# Fitting a minibinder to an ATP-binding cassette domain

This site poses a mixed chemical problem. Its loops and helices present phenylalanine, methionine, proline and leucine alongside arginines, histidines and acidic residues. Covering nonpolar surface is generally rewarded, but a polar group that gives up its water needs a new partner.

The target is an ATP-binding cassette domain-containing protein: MLHPHDLHGRGRGDCRRPARRCDRRPGGPDGLFRGGGMSTLDVRDIRASHGQLVAAQGISFRVEAGRMLFLAGANGAGKTTLLRTIAGDHRQDGGTIRLSGVNVTDMPAHMRARAGLSLVPEGRRLFPQMTVRENLQLGASTSREGPWSVEAIYDAFPNLEKLDRSPAGKLSGGEQQAVAIGRALMGDPVAIMLDEVSLGLSPAAVELAYQALRKVRDAGIALLVVEQDLTRALACADELIVMCEGREMLRSLPGETTLDALVSASLGHGKNEEVAA

The starting design is a 64-residue minibinder: MTEKFKELLEEIKKDLPEDAEDYEIADKIYEYVNKYFAENPEPTDPEERLKELKDLLRFLKRYL

Modelled complex:
């Protein structure tokens, strides 16, 4: 969800060394370059509903530092509600969520953000009258210590620097998506969840957005990406899960599956033949 | 200034369901803050504008 906990003021100075038991990672060089197979986001048996829609019926997955997990499926498969549930913006009916080994399941959304979990919502939710710089600066409200400043964002996304003073509403959709990703980075997260990255974008703009996401992944951030575009998921993911009606229908590495298998799973055909009603 | 914040708060409250989830509240805040700045384009100084935006969002979050 766009709103956030990131909208609290930045009255506090950056703390270079958060308390270890709070599981906030320091932003120093060691925290930036987390190597190895440590799970950054660990989601177990998540259950949630949105009105009459069953959004998740025991969804489990892990996202490692520096990896990109795609969550694919048709509209109505439960993906957005699942992301909001993990972010703490939607009521969950069960399951646990761990961020860098810390159980955040009972934390409100702003505390999950301060622990390093950011969400880039569908529609991006930029403030169109504010400049690129102003939108980026809103993301820095978590009080986390880390490497991401407006200048670091421009180093990673140089096309944004020339737009520094431009109102966000004048930007192309691809440029707005890059700003939304940059705003999420300004909170110095360990994991970013992104909802519908490609929505409404030209193919060229999608490619720019995914170039940005690869840079974020290479910086050691765990990425959970919701997409409808199964070809994109197959081309870009480090791992992919296809959901239908709140259930995992297929889980695979991209080299171990096909577009046809992903399409079939998105329609409710796959290893799991039972579909919750 | 503060009176404008209170007026905006009351508009948001009228437009929220009683059982609104946090994302619904956040969506409504986003909608109304954008409307507020479209209707109140001052100040033109970027630092003052960012500060006003931060203050408004903090105010609304406290009371919603």

All structures and binding changes here are computed, with nothing measured in the lab. Each step applies swaps to the template, meaning the best design so far. At the outset, the binder meets the target through its second and third helices.

## Step 1: Y23W and Y63K

The likely effect of Y23W with Y63K is stronger predicted binding. On binder helix 2, Trp23 gives up tyrosine's contacts with target His50, including a hydrogen bond, but still lies against Arg84, Asp89 and His90 and keeps a backbone hydrogen bond to Asp89. Binder loop position 63 has no consistent contact before or after. The broader indole may cover this patch better, although the two swaps are not separated. Both enter the template.

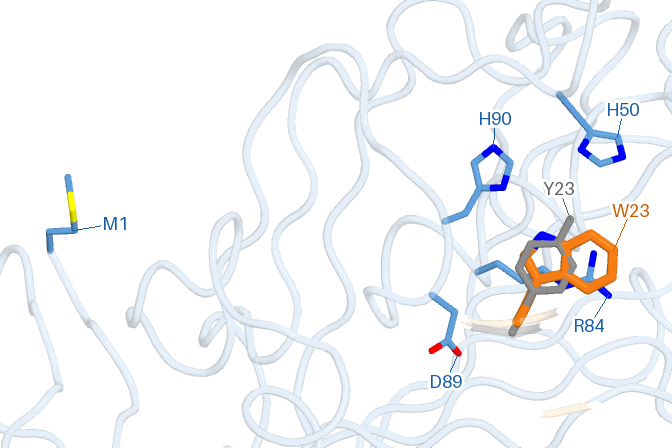
Y23W beside target His50, Arg84, Asp89 and His90, with the old side chain gray, the new one orange and target residues blue. Only one of the repeated predictions is pictured each time, with dashes for its possible hydrogen bonds; the description keeps to bonds found in a majority of the models.

## Step 2: E21N

In the prediction, E21N appears to compromise binding. Binder loop residue Glu21 rests on target His90 and hydrogen-bonds to the Arg91 backbone, whereas asparagine only grazes His50. Binder Trp23 also loses its backbone bond to target Asp89, suggesting that this loop helps seat the neighboring helix. Glu21 stays.

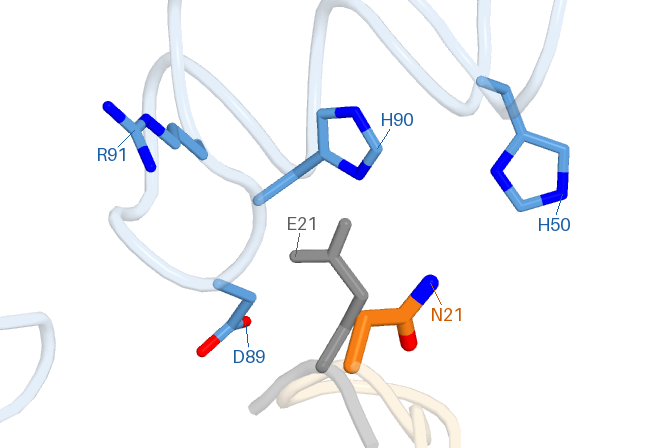
E21N near target His50, Asp89, His90 and Arg91.

## Step 3: W23R and L53V

W23R with L53V appears highly detrimental to predicted binding. In the template, Trp23 lies against target Arg84, while the binder's Leu53, on helix 3, touches target Phe127, Met130 and Leu138. The variant cannot be placed reliably, so its contacts are unknown. Repulsion between the new arginine and Arg84 is one possible contributor. Neither swap is kept.

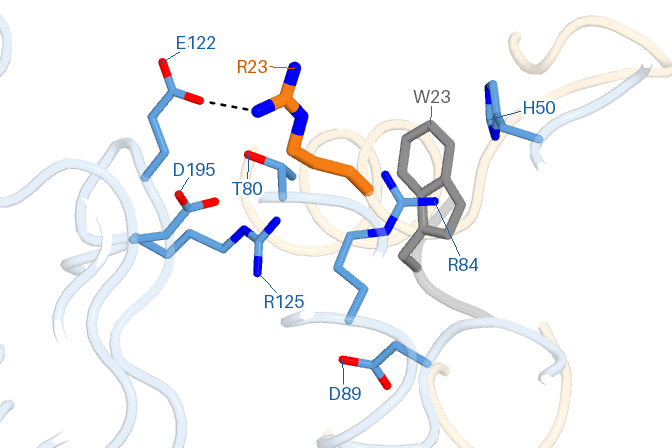
W23R with target His50, Arg84, Asp89 and Arg125.

## Step 4: Y30F and L53M

For Y30F with L53M, the computed verdict on binding is unfavorable. On binder helix 2, Phe30 still covers target Arg125, Leu126 and Phe127, but lacks the hydroxyl that bonds to the Leu126 backbone. Binder Met53 keeps leucine's partners, while binder Phe37 loses touch with target Met130. The missing hydrogen bond is a plausible cost, though either swap could matter. The template stands.

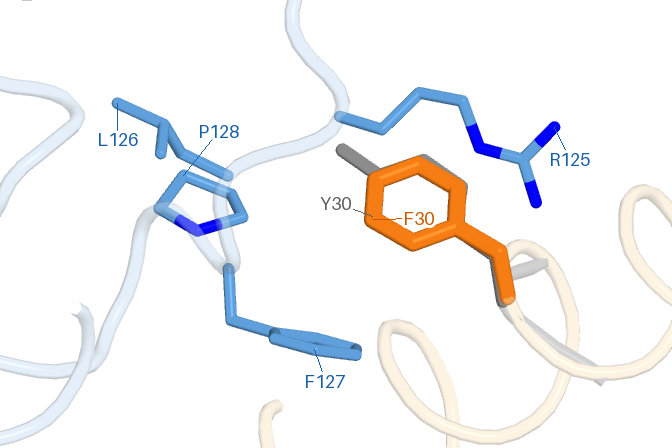
Y30F against target Arg125, Leu126, Phe127 and Pro128.

## Step 5: W23P and Y30F

The expected effect of W23P with Y30F is much weaker binding. No dependable arrangement of the complex emerges. Proline offers far less surface than tryptophan and has no backbone NH, while phenylalanine lacks tyrosine's hydroxyl, so binder helix 2 may lose two attachments at once. Both swaps are dropped.

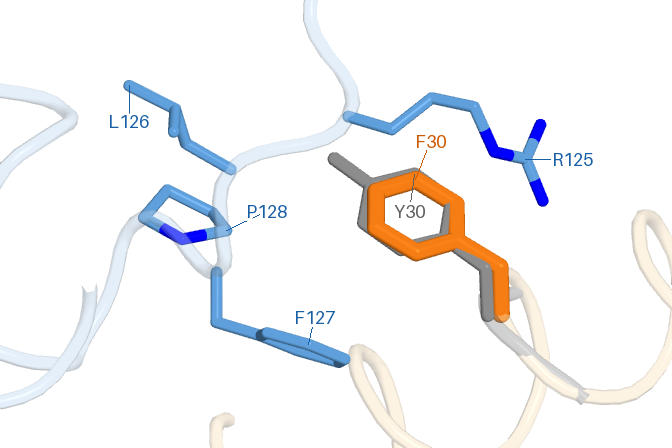
Y30F beside the target stretch from Arg125 to Pro128.

## Step 6: L53A and R62Y

As modelled, L53A with R62Y appears to boost binding. Binder Ala53 touches only target Met130, relinquishing Phe127 and Leu138. In the binder's terminal loop, Tyr62 brushes target Arg125 and Phe127, where arginine has no lasting contact.

The changes spread further. Binder Leu57 reaches target Leu138, and binder Lys63 gains a salt bridge to target Asp89 and contact with Ala109. Meanwhile, binder Glu21 loses its bond to target Arg91, and binder Lys54 its packing against Leu138. A smaller residue at 53 may let the helix and tail settle differently, or Tyr62 may draw the tail in. Both swaps carry forward.

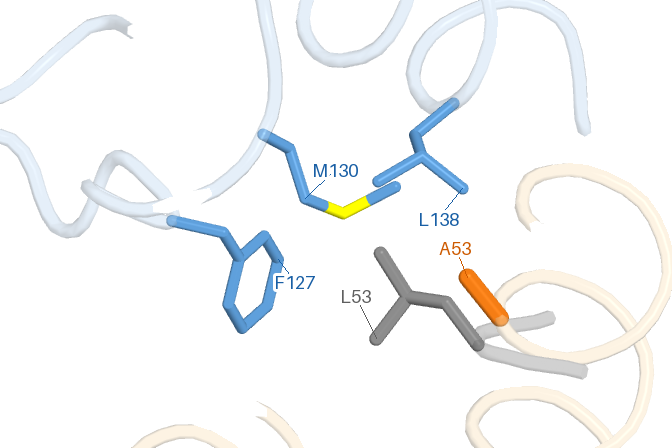
L53A facing target Phe127, Met130 and Leu138.

## Step 7: Y62W

Y62W appears detrimental to computed binding. Binder Trp62 sits more fully against target Arg125 and Phe127 than tyrosine does, and binder Lys54 regains target Leu138, but binder Trp23 loses target His90. A closer fit in one place may thus disturb another. The template keeps Tyr62.

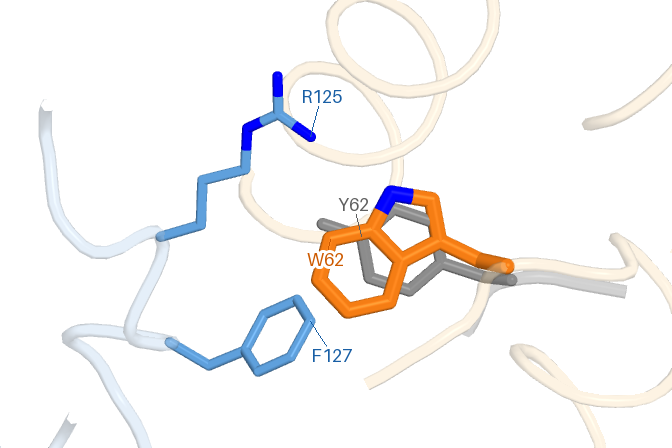
Y62W next to target Arg125 and Phe127.

## Step 8: V33A and R49M

Looking at V33A with R49M, the predicted verdict is strongly unfavorable. The template's Val33, on helix 2, meets target Phe127, and its Arg49, on helix 3, forms a salt bridge with target Glu134. The variant has no trustworthy placement. Alanine's shorter reach and methionine's lack of charge could each contribute, and neither is retained.

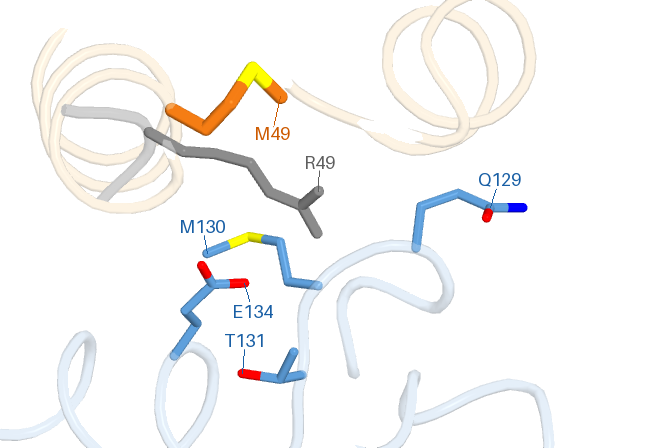
R49M near target Gln129, Met130, Thr131 and Glu134.

## Step 9: Y30M

The likely effect of Y30M is far weaker predicted binding. Binder Met30 still contacts target Arg125, Leu126 and Phe127, but the hydrogen bond to the Leu126 backbone disappears. New contacts from binder Glu21 to target His90 and binder Asn34 to target Phe127 do not compensate. This single swap suggests that tyrosine's rigid ring and well-placed hydroxyl supply something flexible nonpolar bulk cannot. Tyr30 stays.

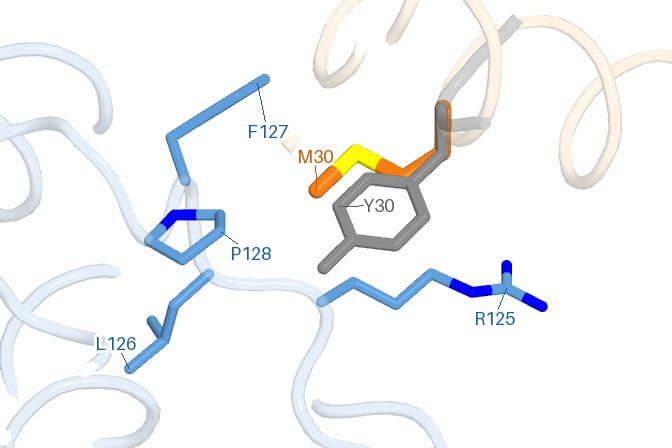
Y30M alongside target Arg125, Leu126, Phe127 and Pro128.

## Step 10: N34V

According to the calculation, N34V appears to strengthen binding. On binder helix 2, Asn34 only skims target Leu126, Phe127 and Pro128. Valine settles against Pro128, and its backbone hydrogen-bonds to target Gln129. A compact nonpolar side chain probably suits the proline ring better than an amide does. Val34 joins the template.

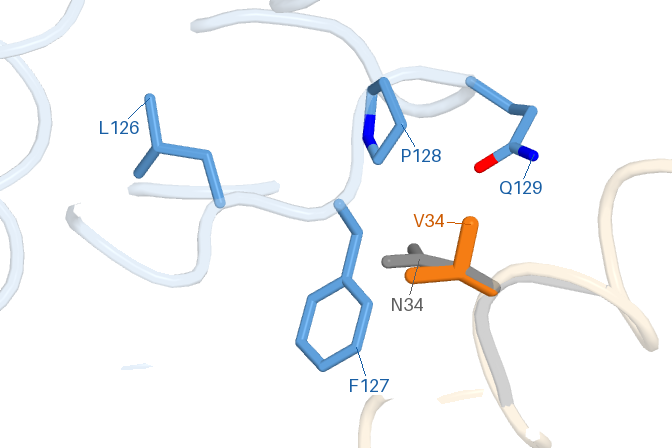
N34V beside target Leu126, Phe127, Pro128 and Gln129.

## Step 11: D22Y and Y30W

D22Y with Y30W appears harmful to predicted binding. Binder Tyr22 keeps aspartate's contact with target Asp89 and adds a backbone hydrogen bond. Binder Trp30 bonds to the backbones of both target Arg125 and Leu126, but no longer packs against Leu126.

The whole binder shifts, too. Its Glu21 gains target His90 and Arg91, while its Lys63 loses target His110 and its Leu64 loses target Leu138 and Arg183. Accommodating the larger rings may pull the tail out of place. The template is unchanged.

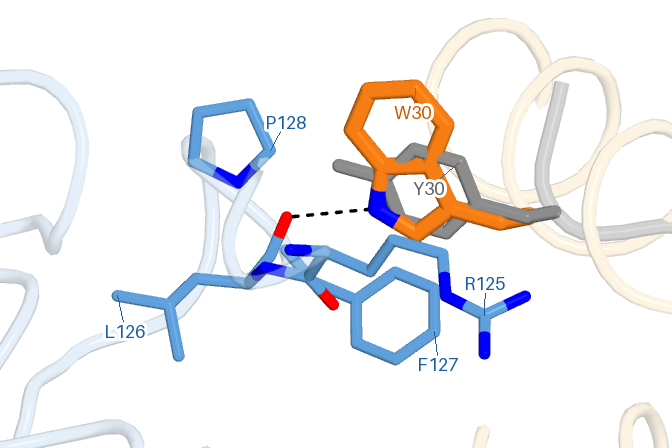
Y30W against target Arg125, Leu126, Phe127 and Pro128.

## Step 12: W23Y and Y62R

For W23Y with Y62R, which restore two starting residues, the modelled verdict is unfavorable. Binder Tyr23 holds target Arg84 and Asp89 but misses His90, and binder Arg62 loses tyrosine's contact with target Phe127. Binder Arg49, Leu57 and Lys63 also lose links to target Gln129, Leu138 and His110, respectively. The template keeps Trp23 and Tyr62, though their separate contributions remain unresolved.

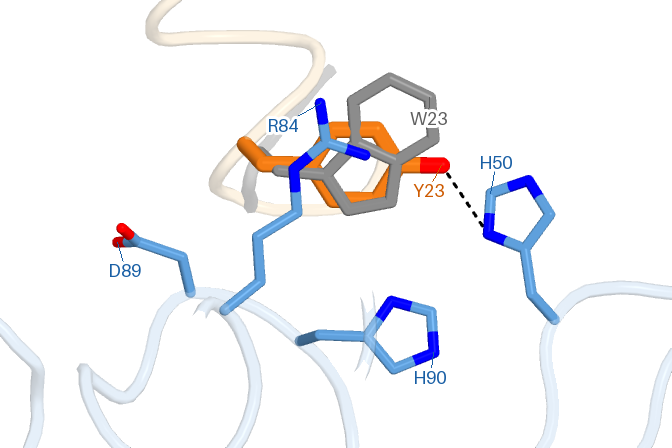
W23Y near target His50, Arg84, Asp89 and His90.

## Step 13: E21Q and V34N

The expected effect of E21Q with V34N is weaker binding. Binder Gln21 rests on target His90 and bonds to the Arg91 backbone, where the template's glutamate makes only glancing contact. Binder Asn34 still meets target Pro128 but loses the backbone bond to Gln129. Given step 10, losing valine is the likelier cause. Neither swap carries forward.

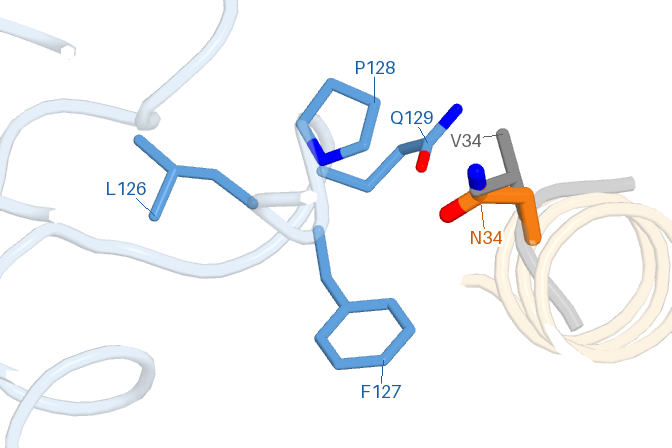
V34N with target Leu126, Phe127, Pro128 and Gln129.

## Step 14: F37T and R49N

In the prediction, F37T with R49N appears to compromise binding severely. The template's Phe37 leans on target Gln129, while its Arg49 bonds to that residue's backbone and pairs with target Glu134. The variant's position is too uncertain to interpret. Both replacements are shorter and asparagine is uncharged, so this part of the interface may lose its support. The template stands.

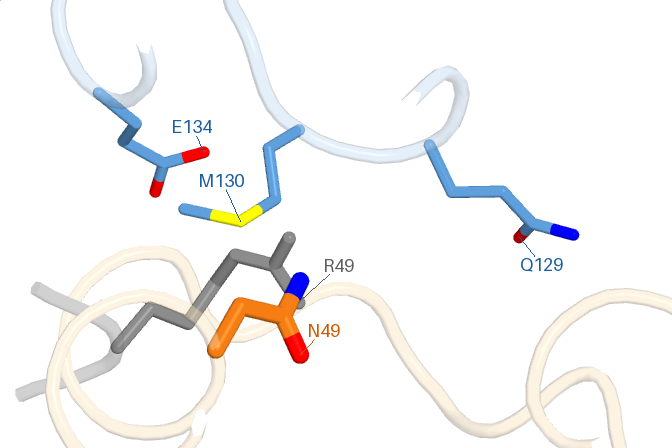
R49N facing target Gln129, Met130 and Glu134.

## Step 15: W23R and K54N

W23R with K54N appears detrimental to modelled binding. Binder Arg23 retains only target Arg84, losing His90 and Asp89 along with the backbone bond. Binder position 54 remains marginal, grazing target Leu138 and Ser141 instead of Gln137 and Leu138, and binder Leu64 gains target Phe127. The contacts point toward the lost indole, without isolating it. Both swaps are discarded.

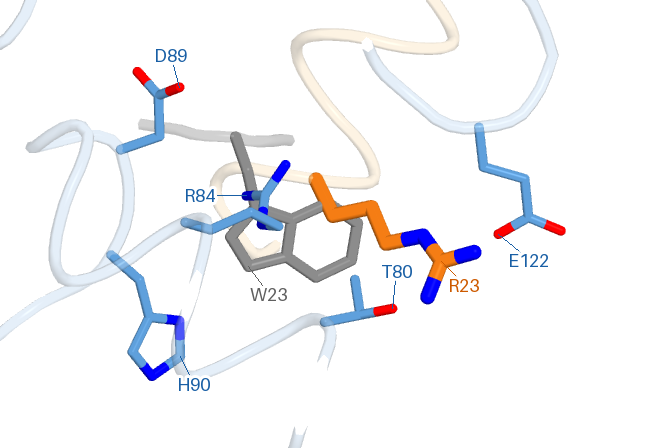
W23R among target Thr80, Arg84, Asp89, His90 and Glu122.

## Step 16: R49K and L57Y

Looking at R49K with L57Y, the computed verdict is sharply unfavorable. No reliable complex is available to explain it. Lysine preserves the charge of binder Arg49 but may not span target Gln129 and Glu134 as a guanidinium group does. Tyrosine may crowd the space that binder Leu57 fills beside target Phe127 and Leu138. Neither is kept.

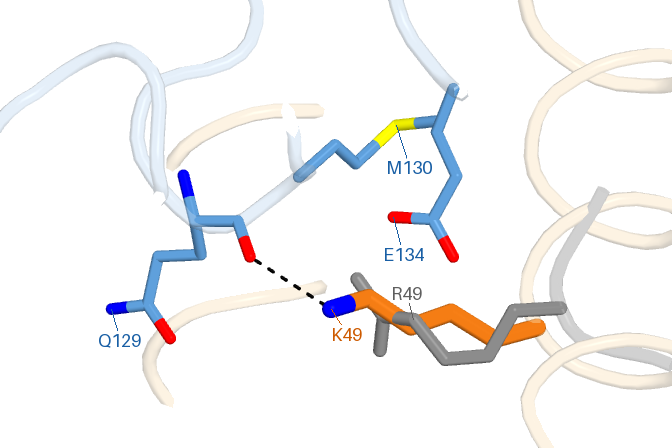
R49K near target Gln129, Met130 and Glu134.

## Step 17: V33W and L57Q

The likely effect of V33W with L57Q is much weaker predicted binding. Binder Trp33 still touches target Phe127, whereas binder Gln57 loses that ring and keeps only Leu138. Binder Asp22 and Leu64 also lose target Asp89 and Leu138, respectively. Extra bulk at 33, a polar amide at 57, or both may disrupt this nonpolar cluster. The template is unchanged.

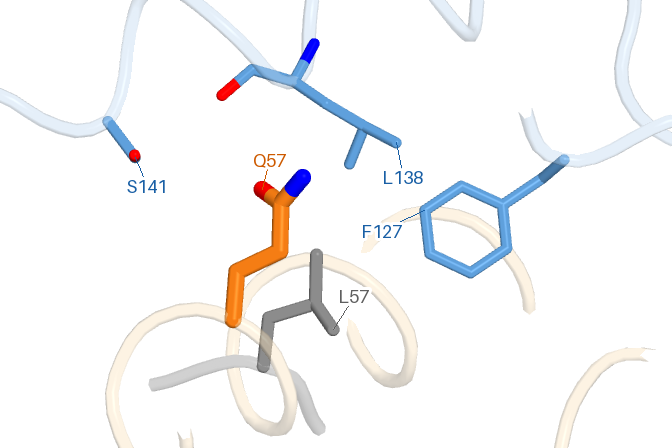
L57Q beside target Phe127, Leu138 and Ser141.

## The final design: Y23W, N34V, L53A, R62Y and Y63K

The best design is the template from step 10, predicted to bind far better than the start.

Its sequence is: MTEKFKELLEEIKKDLPEDAEDWEIADKIYEYVVKYFAENPEPTDPEERLKEAKDLLRFLKYKL

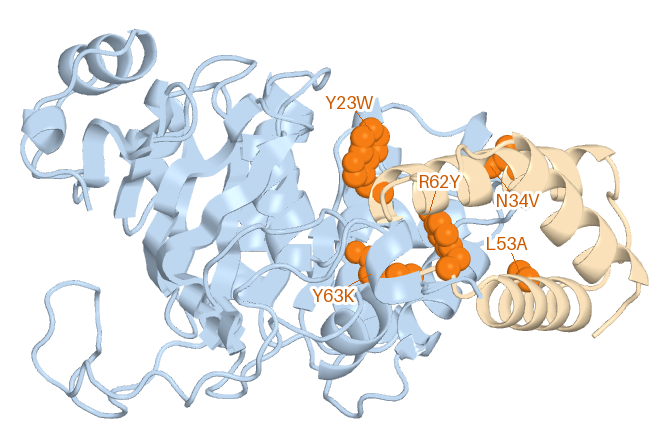
The final complex, with the target pale blue, the binder pale orange and side chains that differ from the start as orange spheres.

## What this target wants from a binder

The predictions favor a closely fitted nonpolar center. Binder Val33, Leu57 and Tyr62 gather around target Phe127, and binder Leu50 and Leu57 cover target Leu138. Compact residues suit the neighboring positions, with binder Val34 on target Pro128 and binder Ala53 on target Met130, although alanine's gain comes only in combination with Tyr62.

Around that center, they favor aromatic rings and matched polar groups. Binder Tyr30 supplies both a ring and a hydrogen bond to the target's Leu126 backbone, while binder Trp23 covers target Arg84, Asp89 and His90. Binder Asp27, Arg49 and Lys63 form salt bridges with target Arg125, Glu134 and Asp89, respectively. Asp27 and Leu50 are never varied, so their value is inferred from the structure alone.

The predictions argue against replacing binder Trp23 or Tyr30, putting asparagine at 21 or 34, or enlarging Tyr62 to tryptophan. Every variant altering binder Val33, Phe37, Arg49 or Leu57 fares much worse, though always as a double swap. Above all, they favor side chains that leave the rest of the interface seated, since an added local contact can come with losses elsewhere.